Side-chain swaps in a nanobody against a helix-turn-helix protein

The target is a helix-turn-helix protein from Alphaproteobacteria: MTPEQCRAGRALVDWSRERLADASKVSHRTIVDFERGARAPRAGTLEALRHALEDLGVVFLASGEVKDGGPGVRLKKEG

The starting nanobody, numbered sequentially along its chain, is: QVQLQESGGGLVQAGGSLRLSCAASGNILSLKTVGWYRQAPGKEREFVAAINRFGNTAYADSVKGRFTISRDNAKNTVYLQMNSLKPEDTAVYYCASSNLDYWGQGTQVTVSS

Here is the predicted structure of the unmutated complex.
């Protein structure tokens, strides 16, 4: 999960960083630093954030990955 | 400024049920993710459940299988059905939208053993 994907996931479920912090039990400051690109969090921290967003319905996609889901957006792939 | 009103709290025996309601003026809740949070005396506020505008739900591990969040957009209301209540569920319960800048008074839930 990239910083951009985290911001987009929060937007899809209408969550502030504070609400994501509440649900994930990751500190608000850690989320701010991660989303700014100022600090790479540990793998366990990333998993907690991703899991909280997935529980509320976010589907994360790797480059080129196809999964069934609702309305969304993705960055085009350079060929 | 949006005001959310929690109601439905009370005193209940362990194993009992309560249904909390979260209502707002106008129909602003239909477009928002709404959550329930709780705070027991001397403890930090904790996440309980959330429902997004598409109907997807998330729950804290401590309440999964016992609590159900739902929304009725026609009534501009979000509900928390609490079943199999335990004394550790005793707290003031708050509802909040995704961009809440303040907390209301909440509704007291007391579960006696």
């Amino acid at each position: 999960m990239t910083p951009e994907q985290c911001r987009a996931g929060r937007a899809l479920v209408d969550w502030s960083r504070e609400r994501l912090a509440d649900a994930s039990k990751v500190s608000h400051r850690t989320i701010v630093d991660f989303e700014r690109g100022a600090r790479a969090p540990r793998a366990g921290t990333l998993e907690a954030l991703r899991h909280a967003l997935e529980d509320l319905g976010v589907v994360f996609l790797a480059s080129g990955e196809v999964k069934d889901g609702g309305p969304g957006v993705r960055l085009k792939k350079e060929g | 400024q949006v005001q959310l009103q929690e109601s439905g709290g009370g005193l209940v025996q362990a194993g009992g049920s309560l249904r909390l309601s979260c209502a707002a003026s106008g129909n602003i809740l239909s477009l928002k993710t709404v959550g329930w949070y709780r705070q027991a005396p001397g403890k930090e506020r904790e996440f309980v459940a959330a429902i997004n505008r598409f109907g997807n739900t998330a729950y804290a591990d401590s309440v999964k299988g016992r609590f159900t969040i739902s929304r009725d957009n026609a009534k501009n209301t979000v509900y928390l059905q609490m079943n199999s209540l335990k004394p550790e569920d005793t707290a003031v319960y708050y509802c909040a939208s995704s961009n809440l800048d303040y907390w209301g008074q909440g509704t007291q839930v007391t579960v006696s053993s």

All structures and binding outcomes here are computed predictions, with no measured affinities behind them.

Problem 1. The first trial puts phenylalanine in place of Asn52 in the nanobody's CDR2 loop. The asparagine rests against target Leu56 and hydrogen-bonds to its backbone. Is the variant likely to gain or lose affinity?

Solution. It is likely to lose a great deal, so the starting design remains the reference, the best so far and the basis for the next trial. No reliable binding arrangement emerges. Phenylalanine's side chain cannot make the hydrogen bond, and its ring is probably too bulky here.

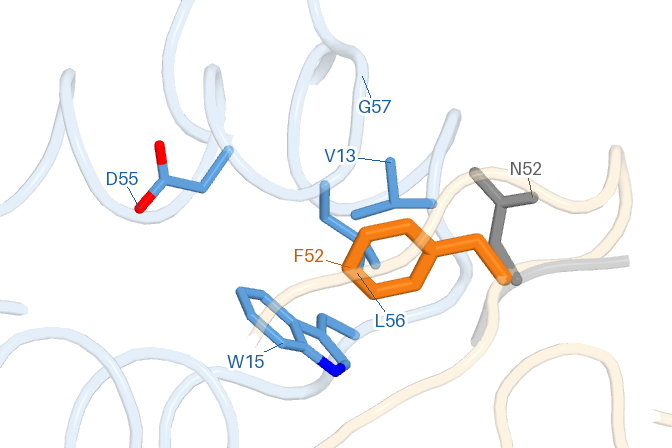
Phenylalanine in place of Asn52 is overlaid on the reference pose near target Val13 and Leu56, with the old side chain grey, the new one orange and target residues blue. Here and below, any dashes link polar atoms that lie close in one sampled model; the discussion ignores those that don't recur across predictions.

Problem 2. This trial puts tyrosine in place of Phe54 and serine in place of Thr57, both in CDR2. Phe54 has no lasting contact with the target, while Thr57 grazes target Asp55 and Leu56. Does the pair favour or disfavour binding?

Solution. It is predicted to favour binding, and both swaps enter the reference. Tyr54 still makes no steady contact and Ser57 grazes the same residues, so the contacts explain neither the gain nor which swap supplies it.

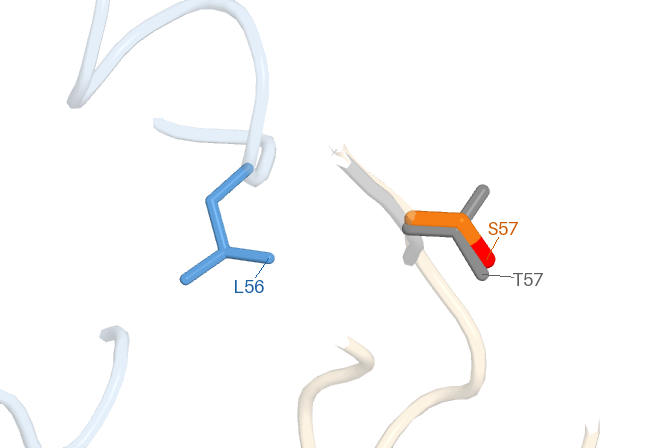
Serine in place of Thr57 is shown beside target Leu56.

Problem 3. The nanobody takes phenylalanine in place of Tyr54 and aspartate in place of Ser98. Tyr54 has no regular partner on the target. Ser98, in CDR3, hydrogen-bonds to the side chain and backbone of target Asp14 and lies against both it and target Trp15. Is binding tighter, looser or the same?

Solution. Looser, by prediction, and the reference stands. Asp98 touches target Asp14 without either hydrogen bond, and the binder's Thr33 loses contact with target Trp15. Two neighbouring negative charges may repel, although the swap at 54 could share the blame.

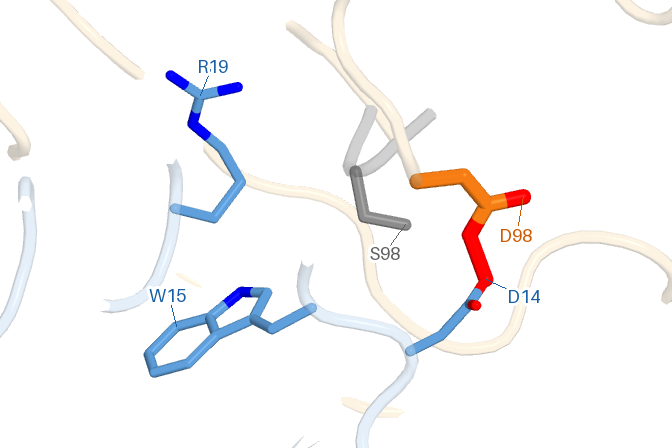
Aspartate in place of Ser98 appears with target Asp14, Trp15 and Arg19.

Problem 4. Aspartate in place of Ser98 now comes with threonine in place of Ser57. Ser98 bonds to target Asp14, and Ser57 brushes target Asp55 and Leu56. Does the variant bind more tightly than the reference?

Solution. No, it is predicted to bind less tightly and is set aside. Asp98 now lies against target Trp15 and Ser16, hydrogen-bonding to that serine's side chain and backbone. These bonds may not make up for those lost with target Asp14. Aspartate is the common suspect in trials 3 and 4, though each also undoes a swap from trial 2.

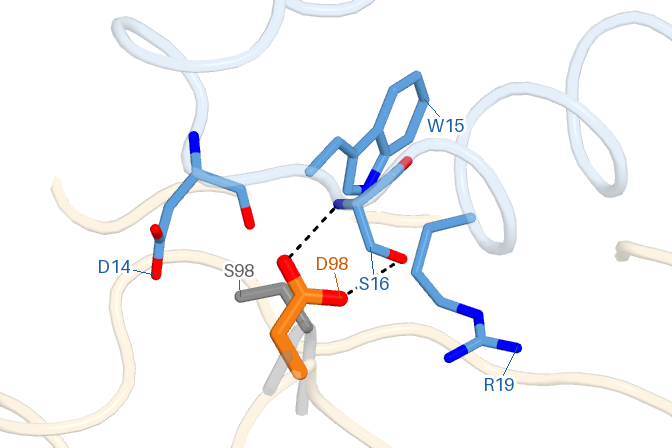
Aspartate in place of Ser98 is drawn with target Asp14, Trp15, Ser16 and Arg19.

Problem 5. This trial combines valine in place of Thr33, glycine in place of Ser57 and isoleucine in place of Ser98. Thr33, in CDR1, hydrogen-bonds to the backbone of target Val13 and leans on target Trp15. Ser57 skims target Asp55 and Leu56, and Ser98 bonds to target Asp14. Is the combination likely to hurt the interaction?

Solution. Yes, it likely hurts badly, and none of the swaps is kept. The variant cannot be placed on the target with confidence. Valine and isoleucine lack the hydroxyls that probably anchor positions 33 and 98, but the three effects cannot be separated.

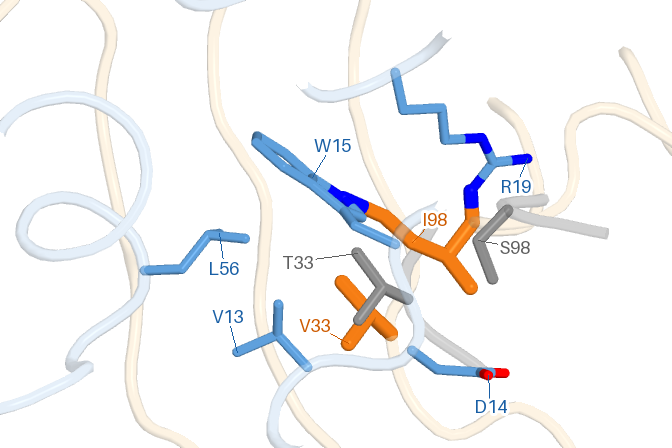
Isoleucine in place of Ser98 and valine in place of Thr33 appear with target Val13, Asp14 and Trp15.

Problem 6. Glycine in place of Ser98 removes the binder side chain that bonds to target Asp14 and touches target Trp15. Is the variant likely to gain or lose affinity?

Solution. Likely neither; predicted affinity holds, and the reference keeps its serine. The backbone of Gly98 hydrogen-bonds to the backbone of target Ser16, which plausibly offsets the lost contacts.

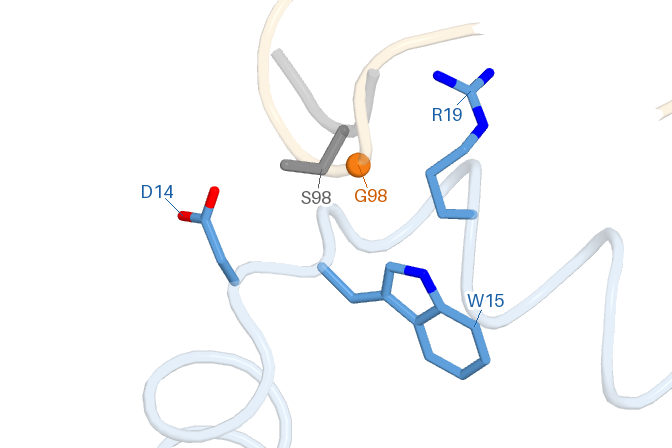
Glycine in place of Ser98 is shown with target Asp14, Trp15 and Arg19.

Problem 7. CDR3 receives glycine in place of Leu100, a residue that only just reaches target Arg19. Does this favour or disfavour binding?

Solution. It is predicted to do neither, and the reference is unchanged. Gly100 makes similarly faint contact with target Arg19, suggesting that the leucine side chain adds little.

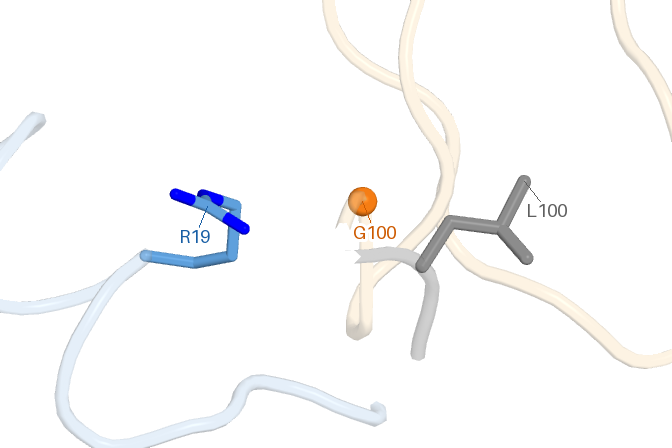
Glycine in place of Leu100 is drawn near target Arg19.

Problem 8. This trial puts histidine in place of Lys32 in CDR1 and tyrosine in place of Ala58 in CDR2. Lys32 grazes target Asp14, while Ala58 nestles against target Asp55 and Leu56. What is the verdict: tighter, looser or the same binding?

Solution. Much looser, as modelled, and both swaps are dropped. No convincing complex forms. A tyrosine ring may not fit where alanine's methyl group already meets the target, though the histidine could also contribute.

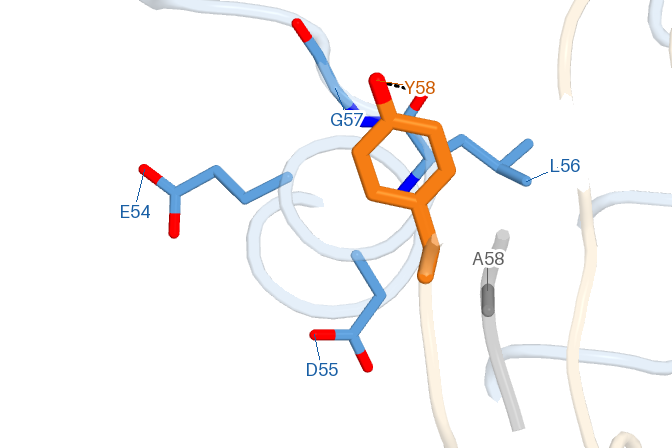
Tyrosine in place of Ala58 appears with target Glu54, Asp55, Leu56 and Gly57.

Problem 9. Phenylalanine in place of Asn52 is paired with glutamate in place of Tyr54. Asn52 bonds to the backbone of target Leu56, and Tyr54 has no persistent contact. Does this variant bind more tightly than the reference?

Solution. No, it is predicted to bind far less tightly and is discarded. Its position on the target is unresolved. Phenylalanine alone has this effect in trial 1, so it is probably enough here, and glutamate offers no rescue.

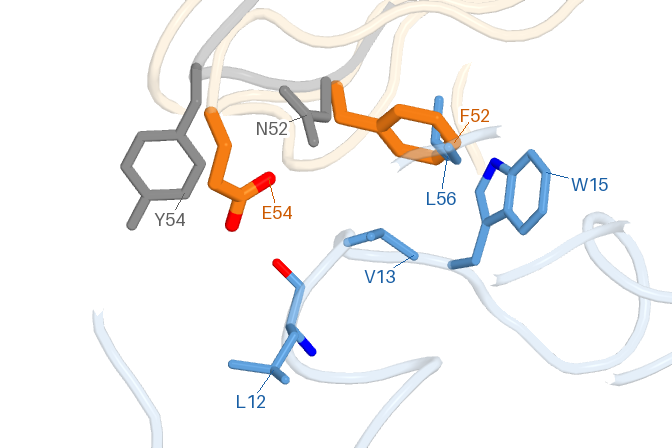
Phenylalanine in place of Asn52 and glutamate in place of Tyr54 are overlaid on the reference pose near target Leu12, Val13 and Leu56.

Problem 10. The nanobody takes isoleucine in place of Thr33 and histidine in place of Asn56. Thr33 bonds to the backbone of target Val13 and touches target Trp15, while Asn56, in CDR2, lies against target Gly57. Is this likely to hurt the interaction?

Solution. Yes, the expected harm is large, and the reference stays. There is no dependable pose to inspect. As in trial 5, a hydrocarbon side chain replaces the hydroxyl-bearing one at 33, which points to the lost hydrogen bond without clearing the histidine.

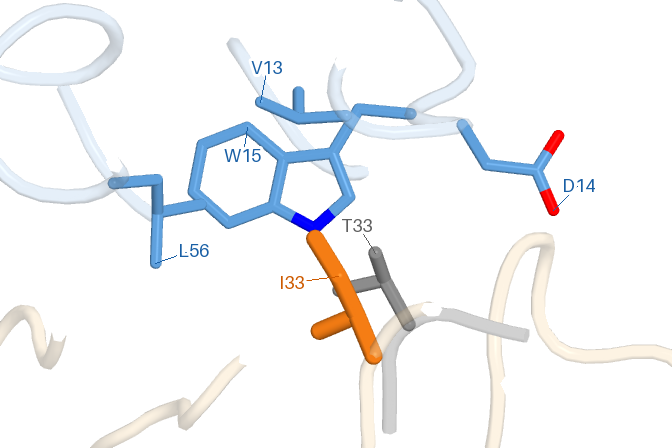
Isoleucine in place of Thr33 is shown with target Val13, Asp14, Trp15 and Leu56.

Problem 11. CDR2 receives isoleucine in place of Asn52, phenylalanine in place of Tyr54 and valine in place of Asn56. The asparagines contact target Leu56 and Gly57 respectively, and the tyrosine has no steady partner. Is affinity likely to rise or fall?

Solution. It is likely to fall sharply, so nothing carries forward. The variant finds no clear seat on the target. All three swaps remove polar groups, which may suit a loop facing exposed target backbone poorly, but no single swap can be blamed.

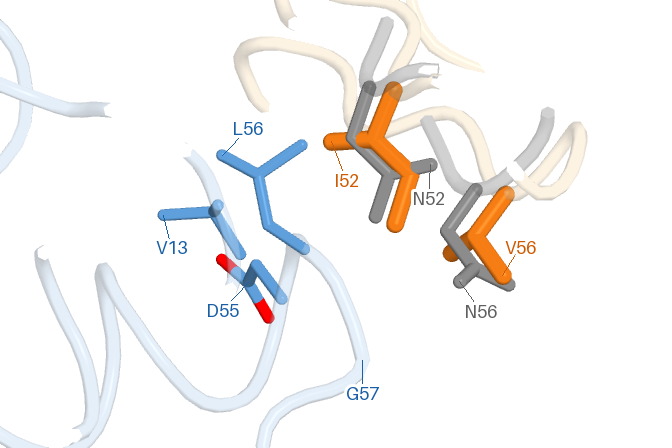
Isoleucine in place of Asn52 and valine in place of Asn56 appear with target Val13, Leu56 and Gly57.

Problem 12. This trial puts leucine in place of Ile28, threonine in place of Ser57 and threonine in place of Ser98. Ile28, in CDR1, makes no lasting contact, Ser57 brushes target Asp55 and Leu56, and Ser98 bonds to target Asp14. Does the set favour or disfavour binding?

Solution. It does neither in the prediction, and the reference is retained. Thr98 preserves serine's hydrogen bonds and packing and also touches target Ser16, while contacts at 28 and 57 are unchanged. Threonine's hydroxyl appears to do the same job as serine's.

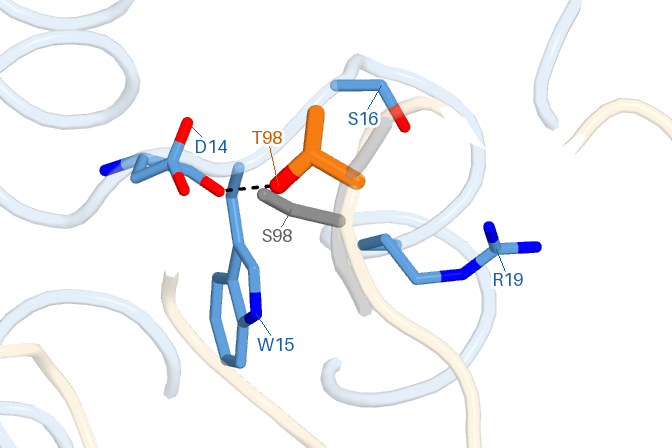
Threonine in place of Ser98 is drawn with target Asp14, Trp15 and Ser16.

Problem 13. Methionine in place of Asn52 comes with tyrosine in place of Ala58. Asn52 bonds to the backbone of target Leu56, and Ala58 sits against target Asp55 and Leu56. Is binding tighter, looser or the same?

Solution. Computed binding is far looser, and neither swap is kept. No trustworthy arrangement emerges. Both swaps lengthen side chains beside target Leu56, so crowding is a reasonable guess, with each one's share unknown.

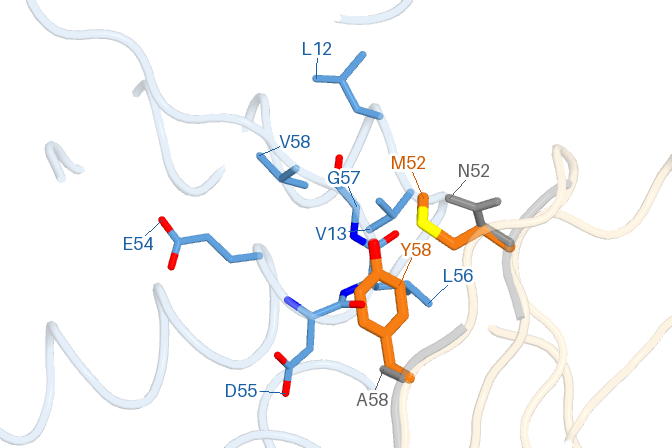
Tyrosine in place of Ala58 and methionine in place of Asn52 are overlaid on the reference pose near target Val13, Asp55 and Leu56.

Problem 14. CDR3 takes tryptophan in place of Ser98, which bonds to target Asp14 and rests on target Trp15. Does the variant bind more tightly than the reference?

Solution. No, far less tightly by prediction, and the serine stays. The variant has no well-defined pose. Since glycine and threonine are tolerated here, the likely trouble is the bulk of the indole ring, more than the loss of serine itself.

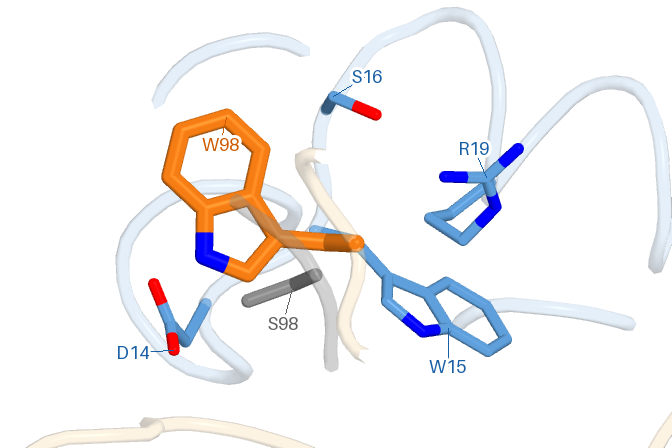
Tryptophan in place of Ser98 is overlaid on the reference pose near target Asp14, Trp15, Ser16 and Arg19.

Problem 15. CDR2 takes serine in place of Tyr54, a residue with no sustained target contact. Is this likely to hurt the interaction?

Solution. Yes, it likely does, and the tyrosine stays. Ser54 makes no sustained contact either, so the contacts do not explain the loss. Together with trial 2, the result hints that tyrosine helps indirectly, perhaps by shaping the loop.

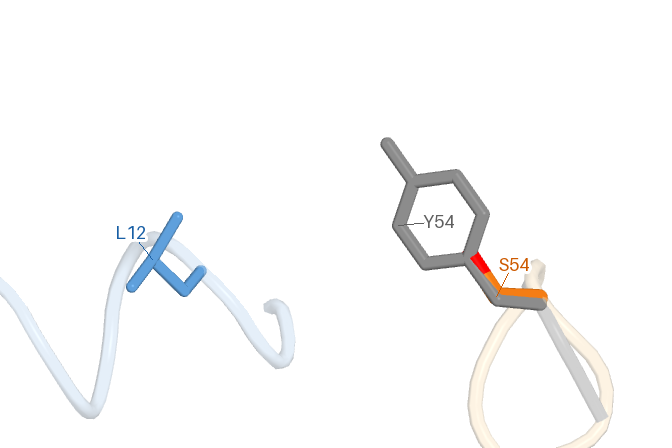
Serine in place of Tyr54 is shown with target Leu12.

Problem 16. This trial combines asparagine in place of Lys32, valine in place of Thr33 and tryptophan in place of Asn52. Lys32 skims target Asp14, while Thr33 and Asn52 bond to the target backbone at Val13 and Leu56 respectively. Is the variant likely to gain or lose affinity?

Solution. It is likely to lose heavily, leaving the reference as it is. No credible complex is found. The swaps remove the groups making both backbone bonds and add a large ring at 52, and any of these changes could be responsible.

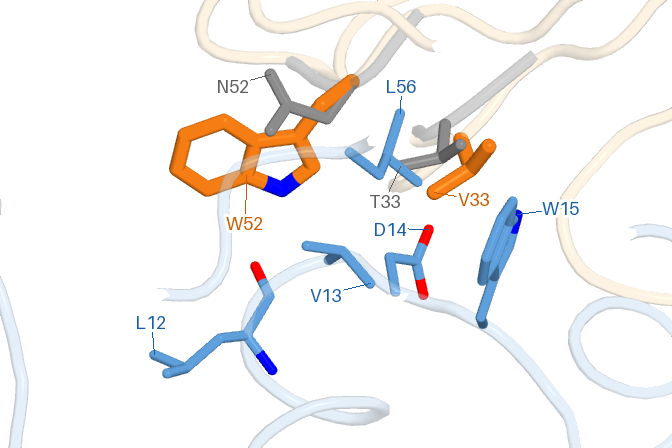
Tryptophan in place of Asn52 and valine in place of Thr33 are overlaid on the reference pose near target Val13, Trp15 and Leu56.

Problem 17. CDR2 receives threonine in place of Asn52, which touches target Leu56 and hydrogen-bonds to its backbone. Does this favour or disfavour binding?

Solution. It is predicted to favour binding, and the variant becomes the reference. Thr52 fits against target Val13 and Leu56, although the hydrogen bond is gone and the binder's Asn56 no longer rests on target Gly57. That bond is therefore dispensable. A compact residue whose methyl group can meet two hydrophobic side chains seems to suit the site, and the earlier losses involving 52 more probably reflect size, shape or accompanying swaps.

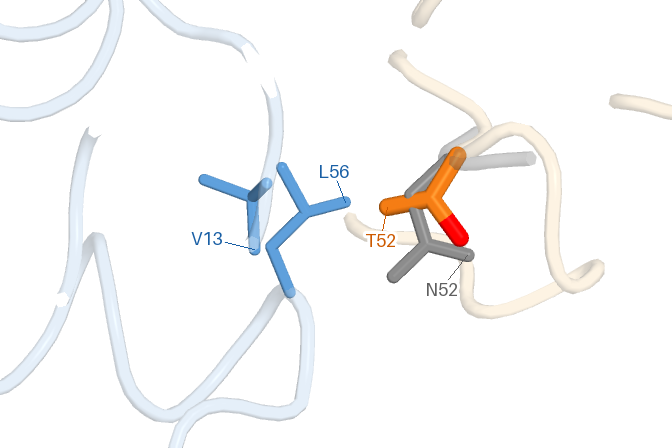
Threonine in place of Asn52 appears with target Val13 and Leu56.

Problem 18. The nanobody takes alanine in place of Leu29, glycine in place of Ser98 and glycine in place of Leu100. Leu29, in CDR1, has no steady contact, Ser98 bonds to target Asp14, and Leu100 grazes target Arg19. What is the verdict: tighter, looser or the same?

Solution. Tighter, as predicted, and all three swaps join the reference. Gly98 bonds backbone to backbone with target Ser16, while Ala29 and Gly100 make no lasting contact. Elsewhere, binder Lys32 settles against target Asp14, binder Ala50 meets target Leu56, and framework Arg45 forms a salt bridge with target Asp22. A backbone hydrogen bond between binder Thr33 and target Asp14 is lost. Smaller side chains may let the nanobody reseat itself. Each glycine alone is neutral on the earlier reference, so the credit goes to the combination.

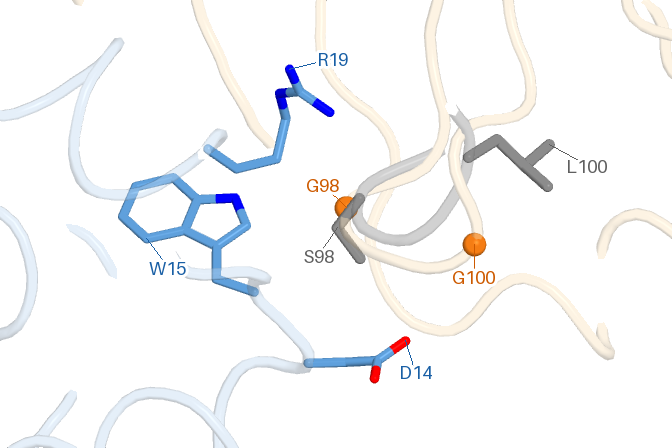
Glycine in place of Ser98 and glycine in place of Leu100 are drawn with target Asp14, Trp15 and Arg19.

Problem 19. This trial puts glycine in place of Thr33 and asparagine in place of Thr52. Thr33 bonds to the backbone of target Val13, and Thr52 lies against target Val13 and Leu56. Does the variant bind more tightly than the reference?

Solution. No, it is expected to bind far less tightly, and both threonines stay. Gly33 has no steady contact, Asn52 only brushes target Val13 and Leu56, and binder Asn99 loses its packing against target Asp14. Loosening two holds around target Val13 probably explains the drop, though their shares cannot be separated.

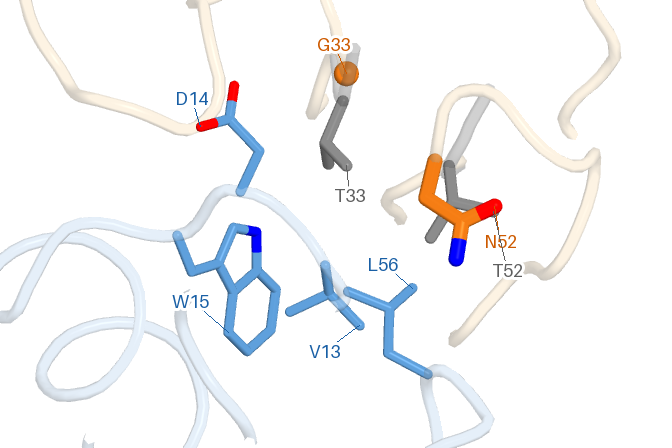
Asparagine in place of Thr52 and glycine in place of Thr33 appear with target Val13, Asp14 and Leu56.

The best design overall is the reference from trial 18: QVQLQESGGGLVQAGGSLRLSCAASGNIASLKTVGWYRQAPGKEREFVAAITRYGNSAYADSVKGRFTISRDNAKNTVYLQMNSLKPEDTAVYYCASGNGDYWGQGTQVTVSS

It differs from the start by Ala29, Thr52, Tyr54, Ser57, Gly98 and Gly100. It is predicted to bind far better than the starting nanobody, with moderate confidence in the modelled interface.

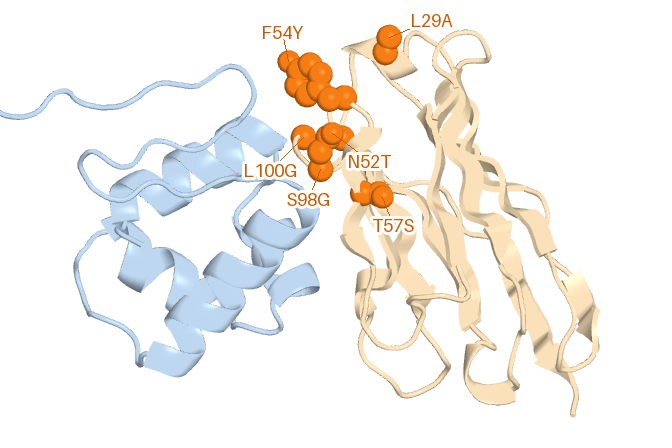
The final complex shows the target in pale blue and the nanobody in pale orange, with side chains that differ from the start as orange spheres.

The predictions favour compact binder residues facing the target's Val13 to Ser16 stretch and its Leu56. Threonine at 33 supplies a hydrogen bond to the backbone of target Val13, threonine at 52 meets target Val13 and Leu56, and alanines at 50 and 58 fit against that same leucine. Position 98 accepts serine or threonine bonding to target Asp14, or glycine bonding to target Ser16, with glycine doing best alongside Ala29 and Gly100. Tyrosine is preferred at 54 for reasons the contacts leave open.

Around this core, binder Lys32 and Asn99 touch target Asp14, and the framework aromatics Tyr37, Phe47 and Trp103 cover the target helix bearing Arg19, Asp22 and Ala23. Binder Arg45 and Lys64 form salt bridges with target Asp22 and Asp55 respectively, although Arg45 also lies near the like charge of target Arg19. No trial tests these framework positions.

The predictions argue most clearly against large rings at binder positions 52 and 98. On the evidence of combined swaps, they also discourage aspartate at 98, tyrosine at 58, isoleucine or methionine at 52, and replacing Thr33 or Asn56.